# Tuning a minibinder against a flavobacterial histidyl-tRNA synthetase

Our starting design is a 66-residue minibinder that lays its second helix across a helical face of its target, a histidyl-tRNA synthetase from Flavobacteriia, or possibly one domain of it. Its third helix follows on, and its tail pairs with a target strand.

The target: MKYRRLTKEEFEELHEEFIMFLSANTITGEDWKVIVSETPEKAEELMDMFSDIAFDKVLGQNEYVERITETEFMSARFSDESAEMILLRSVSGQPLPTNWEAAEMKKALDDKAFELFTGVKKYNLLREQEMFQLIQQGASFSKGENFAKLKSLL

The starting binder: MASAIAYIQGDVSPEARAAYERFIAAMERLAERQAEDILSGKLKPDNKPMLEVPRSEDGFGDVTKH

Structure prediction before any mutation:
Amino acid sequence: MKYRRLTKEEFEELHEEFIMFLSANTITGEDWKVIVSETPEKAEELMDMFSDIAFDKVLGQNEYVERITETEFMSARFSDESAEMILLRSVSGQPLPTNWEAAEMKKALDDKAFELFTGVKKYNLLREQEMFQLIQQGASFSKGENFAKLKSLL
Amino acid sequence: MASAIAYIQGDVSPEARAAYERFIAAMERLAERQAEDILSGKLKPDNKPMLEVPRSEDGFGDVTKH
């Protein structure tokens, strides 16, 4: 597999899309019931294939990910050839202010209460697979507003 | 199977395009729920974190502290 199999709960939320996938592969609902009962290894293969397609789609449609905790505020932009990361981190474990503003945070950085890091990574895997690694570590998709906010601190 | 996936991408009609967009939004919500579960400790992460300051040998350029 390229990514991971969707969980049972995730499949249930995507059941209409999975039915469409089966139909596009000439598999009816009746056929699926037979496959599950009589050839379960084929059922798992179809579930794995759909799961990789689903992740390919969402990863390909997104450019930004973010991970925001009480002490770390990270956003990454995934361009065609490389990812750019910006990380704001608490020095002594003190929480980041809720909805911090750039001028306020620039002062906090000057006071050494927080640290700011940037980095650029060329992809070792496919772009979508590298983005997926961050998702599996607790990042979520975003529209780039927080990336721009972090970028404004540079 | 590749042909079927191209059709599901929804570029043929407004209804198919809307279905594709709902599918993407559902996957985005699933990822957000997973992130909430990981960060709260309900779910363990599968892979080594990339959120740590990366080493240069991993293809991430020089990490700069500002």
């Amino acid at each position: 597999m390229k990514y991971r199999r969707l969980t049972k709960e995730e499949f249930e939320e995507l059941h209409e899309e999975f039915i469409m996938f089966l139909s596009a592969n000439t598999i009816t609902g009746e056929d699926w019931k037979v496959i599950v009962s009589e050839t379960p290894e084929k059922a798992e293969e179809l579930m794995d294939m759909f799961s990789d397609i689903a992740f390919d789609k969402v990863l390909g449609q997104n450019e930004y990910v973010e991970r925001i905790t009480e002490t770390e505020f990270m956003s990454a932009r995934f361009s065609d050839e490389s990812a750019e990361m910006i990380l704001l981190r608490s020095v002594s474990g003190q929480p980041l202010p809720t909805n911090w503003e750039a001028a306020e945070m620039k002062k906090a950085l000057d006071d050494k209460a927080f640290e700011l890091f940037t980095g650029v990574k060329k992809y070792n895997l496919l772009r979508e697979q590298e983005m997926f690694q961050l998702i599996q570590q607790g990042a979520s998709f975003s529209k780039g507003e927080n990336f721009a906010k972090l970028k404004s601190l540079l | 199977m590749a042909s079927a996936i191209a059709y599901i991408q929804g570029d043929v009609s407004p209804e198919a395009r809307a279905a594709y967009e709902r599918f993407i939004a559902a996957m985005e919500r699933l990822a957000e729920r997973q992130a909430e579960d990981i960060l709260s400790g309900k779910l363990k992460p599968d892979n080594k974190p990339m959120l740590e300051v990366p080493r240069s040998e991993d293809g991430f350029g020089d990490v700069t502290k500002h």

Every structure and outcome here comes from computation, and no affinity has been measured. Each round edits the running best, initially the starting design, and is compared with it.

## The second and third helices

We begin with methionine 27 to arginine. The binder's Met27 sits in the second helix, against the target's Leu6, Ala54, Phe55 and Val58. Is predicted binding lost? Yes, it falls sharply. No reliable pose emerges, so there are no new contacts to read, but burying a charge among these greasy side chains is probably costly.

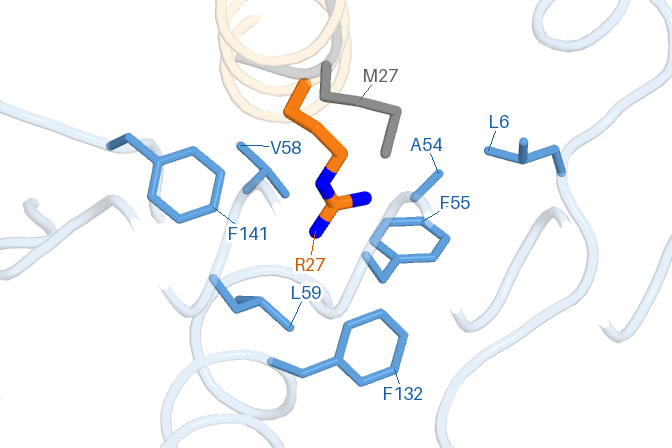
Methionine 27 to arginine, overlaid on the earlier pose near the target's Leu6, Ala54, Phe55 and Val58, with the old side chain gray, the new one orange and target residues blue. Each close-up shows one of several predicted models, with close polar atoms joined by dashes; a bond that most other predictions lack is treated as absent in the text.

Next is proline 49 to serine, in the loop before the third helix, where the proline touches the target's Gln137. Does this affect modelled binding? It doesn't appear to. Serine keeps the contact, suggesting that proline's rigid ring is dispensable. The running best stays.

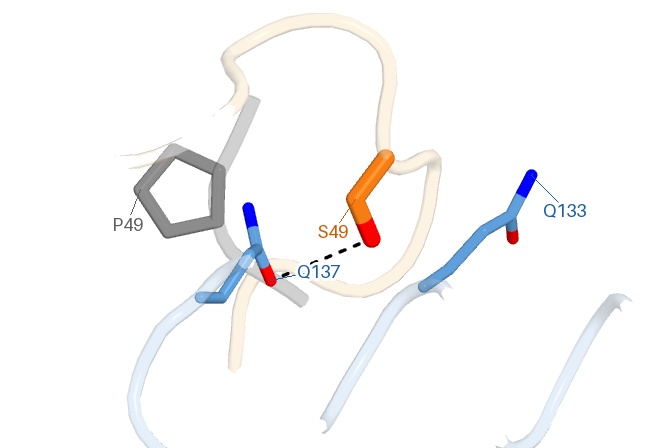
Proline 49 to serine beside the target's Gln133 and Gln137, with the old binder overlaid on the new pose.

Now take isoleucine 5 to glutamine with leucine 51 to lysine. Ile5, in the first helix, has no steady target contact, while Leu51, in the third, meets the target's Met74 and Leu134. Is it true that predicted binding would be unaffected? Yes, essentially, and the pair is set aside. Neither new residue holds a steady contact, but the binder's Ser56 picks up the target's Glu72 and Met74, perhaps compensating.

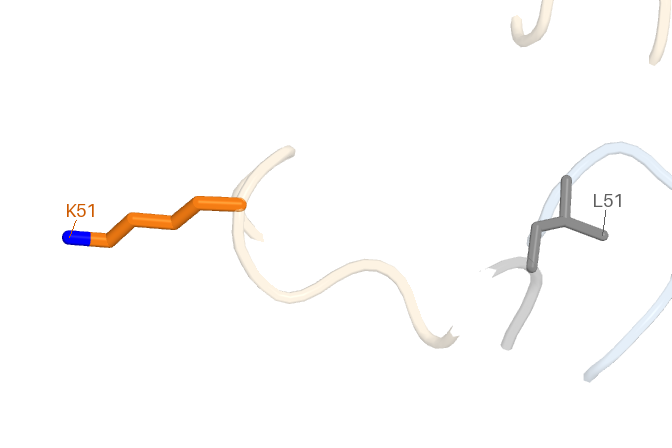
Leucine 51 to lysine, with the old binder overlaid on the new pose and no target residue close enough to draw.

Another round pairs leucine 30 to methionine with proline 54 to valine. Leu30, in the second helix, rests on the target's Glu10 and Leu14, and Pro54, in the third, on its Met85. Would this be a stronger or a weaker candidate? Stronger, the prediction says, and it becomes the running best.

Met30 keeps both contacts and adds the target's Glu13, while Val54 stays on Met85. The pose shifts, bringing the binder's Ser3 and Ile5 onto the target's Met20. Methionine's reach may help, as may a backbone amide that proline lacked, but neither edit is tested alone.

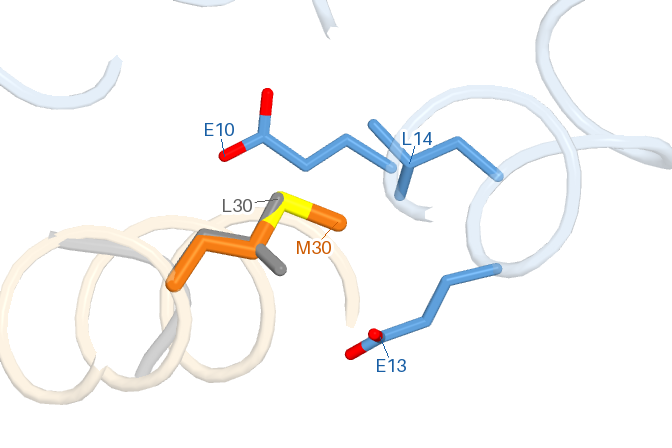
Leucine 30 to methionine beside the target's Glu10, Glu13 and Leu14.

## Along the helical face

Consider alanine 31 to glycine, which removes a second-helix methyl group lying against the target's Phe141. Is binding lost in the model? Yes, by a wide margin. The pose moves, Gly31 only grazes the target's Gln61, and the binder's first residues leave the target's Met20 and Phe21. Glycine likely costs both a snug contact and some helix stability.

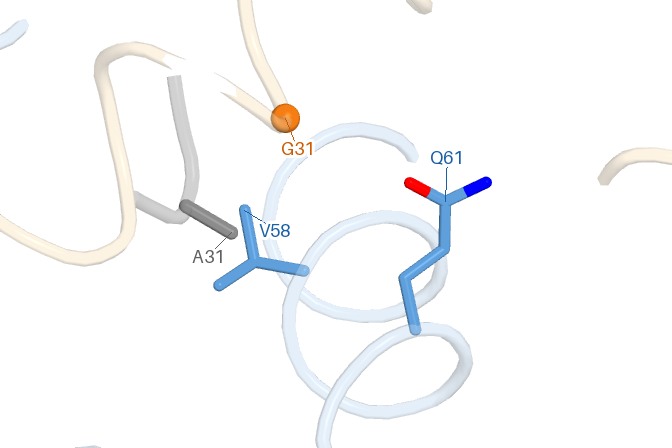
Alanine 31 to glycine near the target's Val58 and Gln61, with the old binder overlaid on the new pose.

Further along that helix come arginine 33 to methionine and isoleucine 38 to glutamine. Arg33 forms a salt bridge with the target's Glu13, and Ile38 covers its Gln136, Gln137 and Gly138. Does the pair change predicted binding? It seems to: binding weakens greatly. Met33 merely brushes the target's Glu9, while Gln38 hydrogen-bonds to the backbone of Gln136 and Gly138. Those bonds apparently cannot repay the lost charge pair and packing, though either edit could be responsible.

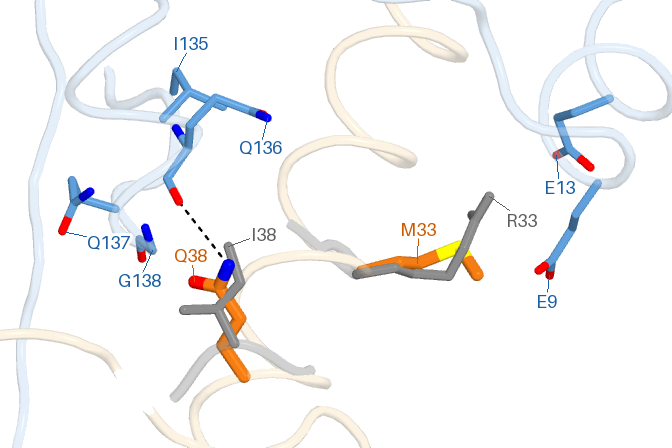
Arginine 33 to methionine and isoleucine 38 to glutamine, with the target's Glu9, Glu13 and Ile135 through Gly138.

Then we have methionine 27 to valine with glutamine 34 to leucine. Met27 occupies its hydrophobic patch, and Gln34, two turns on, hydrogen-bonds to the target's Arg4, Gln136 and Ile135 backbone. Is it true that modelled binding would be unchanged? No, it would drop steeply. In a shifted pose, Val27 meets the target's Lys57, and Leu34 its Leu14 and Val58. Valine may be too short for the patch, and leucine's side chain cannot hydrogen-bond; their separate costs are unknown.

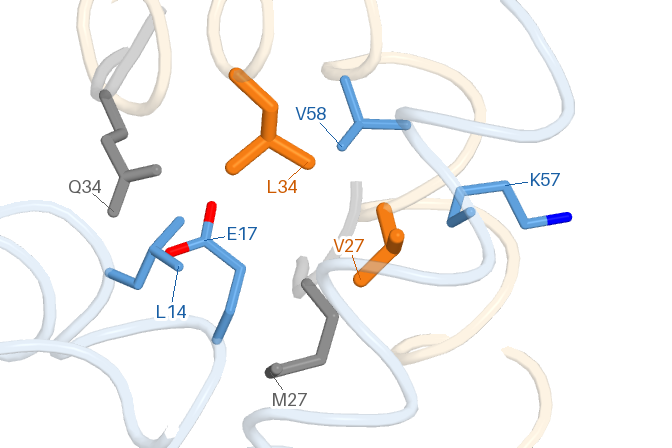
Methionine 27 to valine and glutamine 34 to leucine near the target's Leu14, Glu17, Lys57 and Val58, with the old binder overlaid on the new pose.

## The first helix and the strand-side contacts

In the first helix, the edit is isoleucine 5 to leucine. Ile5 now nestles against the target's Met20 and Phe21. Is the variant a stronger or a weaker predicted binder? Neither; it seems equivalent and is not kept. Leu5 only skims those residues, along with the target's Glu17 and Ala24. Given the earlier glutamine result, this side chain probably contributes little.

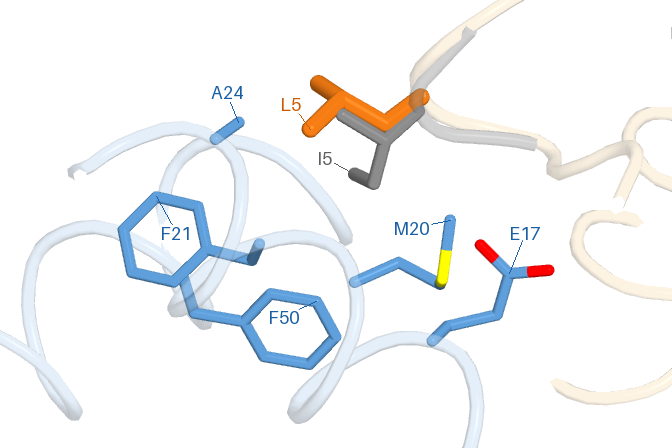
Isoleucine 5 to leucine beside the target's Glu17, Met20, Phe21 and Ala24.

Tyrosine 20 to glutamate comes with phenylalanine 60 to arginine. Tyr20, in the second helix, leans on the target's Lys57 and Gln61 and hydrogen-bonds to the latter. Phe60, in the tail, spans the target's strands at Ala83 through Met85 and Gly119 through Lys121. Is predicted binding lost? Yes, it declines. The pose shifts, Glu20 forms a salt bridge with Lys57, and Arg60 moves to the target's Asn124. One new charge pair seems a poor exchange for two aromatic contacts.

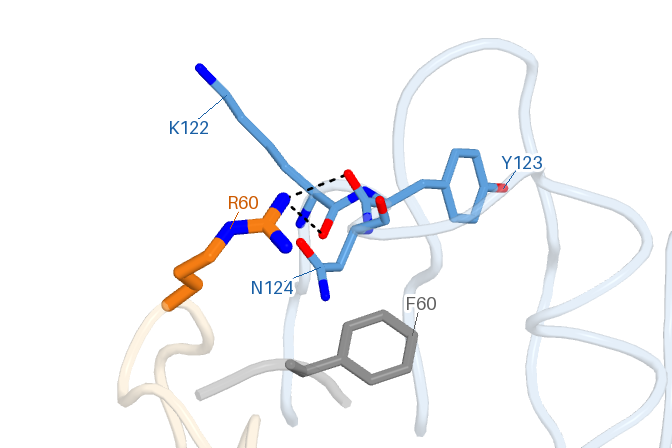
Phenylalanine 60 to arginine near the target's Lys122, Tyr123 and Asn124, with the old binder overlaid on the new pose.

Now for leucine 51 to valine and lysine 65 to arginine. In the running best, Leu51 lies against the target's Leu87, Arg89 and Phe117, with a backbone hydrogen bond to its Glu72. The tail's Lys65 touches Phe117 and forms a salt bridge with the target's Glu115. Do these edits affect computed binding? They don't appear to, and neither is retained. Val51 keeps leucine's contacts and Arg65 keeps the bridge, so similar chemistry presumably suffices.

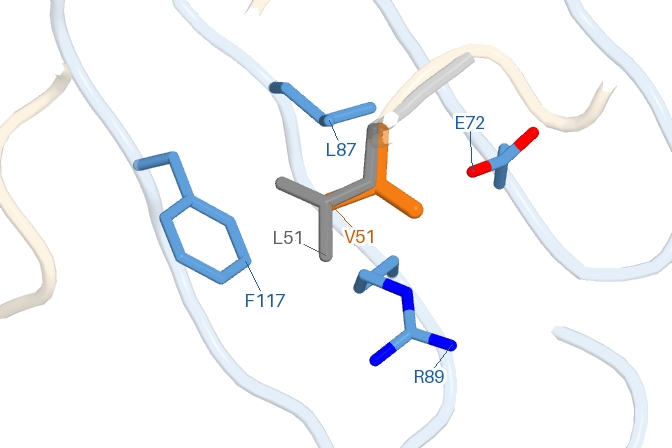
Leucine 51 to valine among the target's Glu72, Leu87, Arg89 and Phe117.

## Around the start of the second helix

Valine 12 to threonine falls in the loop between the first two helices, where Val12 has no steady target contact. Is it true that predicted binding would be unaffected? No, it would rise, and this becomes the running best. Thr12 has no steady contact either, so the interface doesn't explain the gain. A more polar residue might simply suit the binder's own loop.

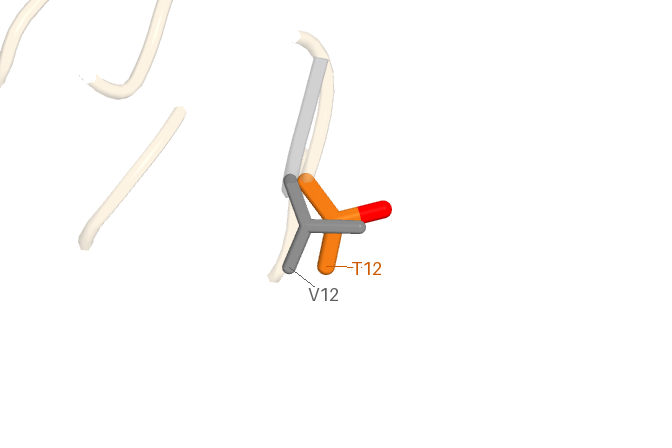
Valine 12 to threonine, with no target residue close enough to draw.

Nearby is isoleucine 8 to leucine, at a first-helix position touching the target's Lys57. Would we expect a stronger or a weaker binder? Neither, it seems, so the running best stands. Leu8 keeps the contact, and either isomer can plausibly lie along lysine's hydrocarbon stem.

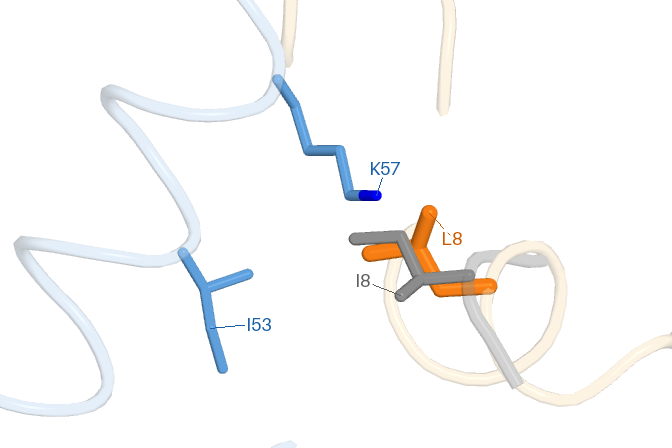
Isoleucine 8 to leucine beside the target's Ile53 and Lys57.

Back in the second helix, we try glutamate 28 to glycine. Glu28 hydrogen-bonds to the target's Asn62, rests on its Phe141 and forms a salt bridge with its Lys143. Is modelled binding lost? Yes, it falls a long way. Gly28 makes only a glancing contact with the target's Lys57, and the binder's Tyr20 loses its hydrogen bond. Removing three interactions while loosening the helix is the likely cause.

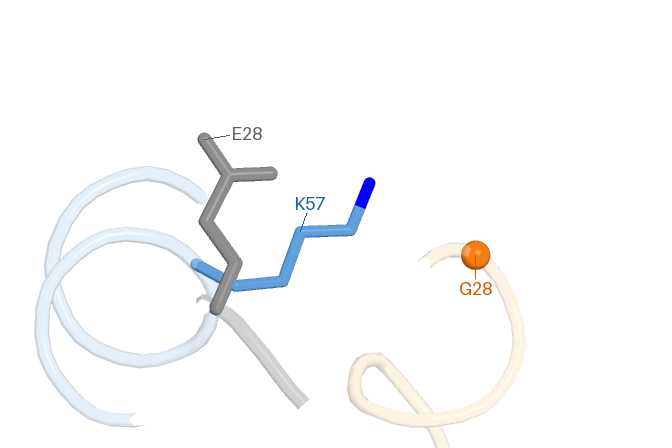
Glutamate 28 to glycine near the target's Lys57, with the old binder overlaid on the new pose.

## The third helix and the tail

Valine 53 to alanine trims a third-helix side chain that presses on the target's Gln137. Does that affect predicted binding? It seems to: binding weakens. Ala53 hardly reaches Gln137, and the binder's Lys44 loses its hydrogen bond to the target's Gln136 backbone. Valine's bulk may help seat this region.

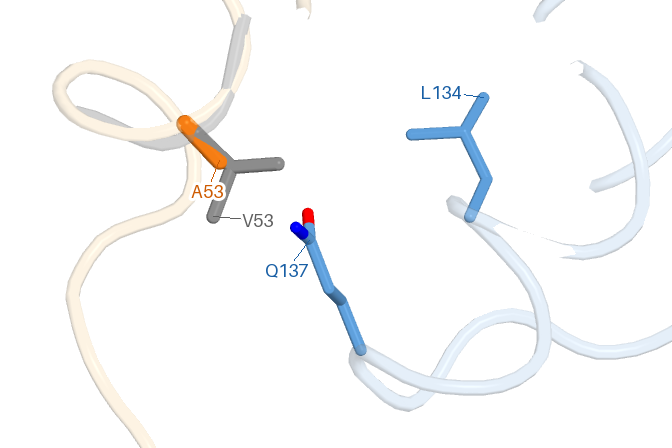
Valine 53 to alanine beside the target's Leu134 and Gln137.

With phenylalanine 60 to isoleucine, we return to the ring spread across two target strands. Is it true that computed binding would hold steady? No, it would drop. Ile60 only brushes the target's Val120, Lys121 and Lys122, and the binder's Lys44, Met50 and Leu51 each lose a contact. Neither arginine nor isoleucine reproduces the packing, suggesting that the broad, flat ring matters.

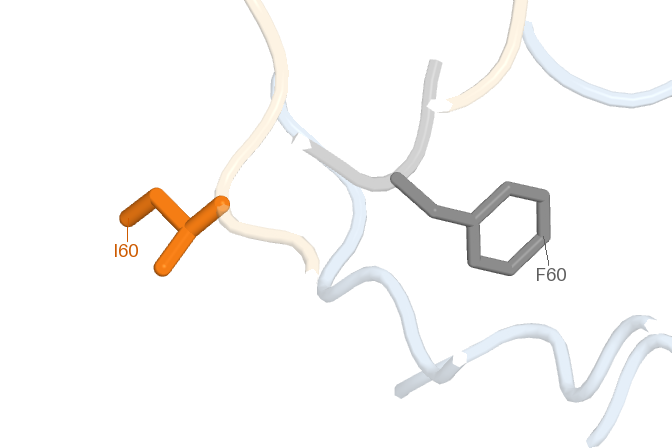
Phenylalanine 60 to isoleucine, with the old binder overlaid on the new pose and no target residue close enough to draw.

Also in the tail is aspartate 58 to tyrosine. Asp58 has only faint contact with the target's Lys121 and Gln133. Is this a stronger or a weaker candidate? Weaker, by prediction. Tyr58 makes the same faint contacts, but the binder's Gly59 loses its backbone hydrogen bond to Lys121, and Lys44 its bond to the target's Gln136. Aspartate may help shape the loop, though its own contacts don't settle this.

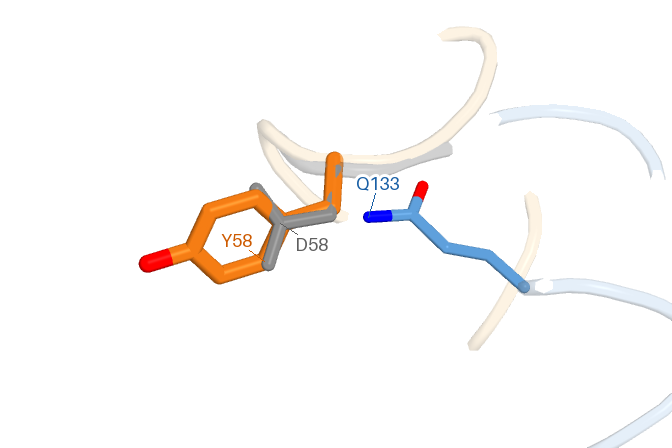
Aspartate 58 to tyrosine near the target's Gln133.

## What this target wants

The best design overall carries leucine 30 to methionine, proline 54 to valine and valine 12 to threonine. It is predicted to bind far better than the start, with a confidently modelled interface.

Its sequence: MASAIAYIQGDTSPEARAAYERFIAAMERMAERQAEDILSGKLKPDNKPMLEVVRSEDGFGDVTKH

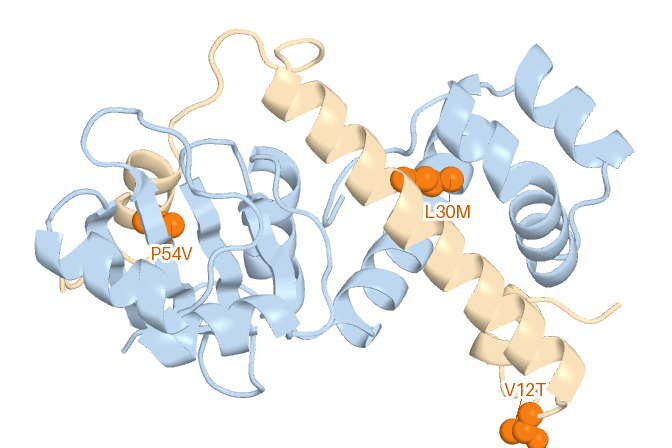
The final complex, with the target pale blue, the binder pale orange and side chains that differ from the start as orange spheres.

The predictions favor an intact second helix carrying a long, uncharged Met27 for the target's hydrophobic patch, Ala31 against its Phe141, and Glu28 reaching its Asn62 and Lys143. They also support aromatic Tyr20, positive Arg33, hydrogen-bonding Gln34 and hydrophobic Ile38, though these are tested only in paired edits.

Beyond that helix, they favor valine's bulk at binder position 53, aspartate at 58 and an aromatic ring at 60, with the tail still paired to the target's strand. Met30 and Val54 are favored together, and Thr12 for unclear reasons. Binder positions 5, 8, 49, 51 and 65 tolerate the substitutions tried.

The predictions argue against charge at binder position 27, glycine in the second helix, and giving up broad packing for a new salt bridge or a couple of hydrogen bonds.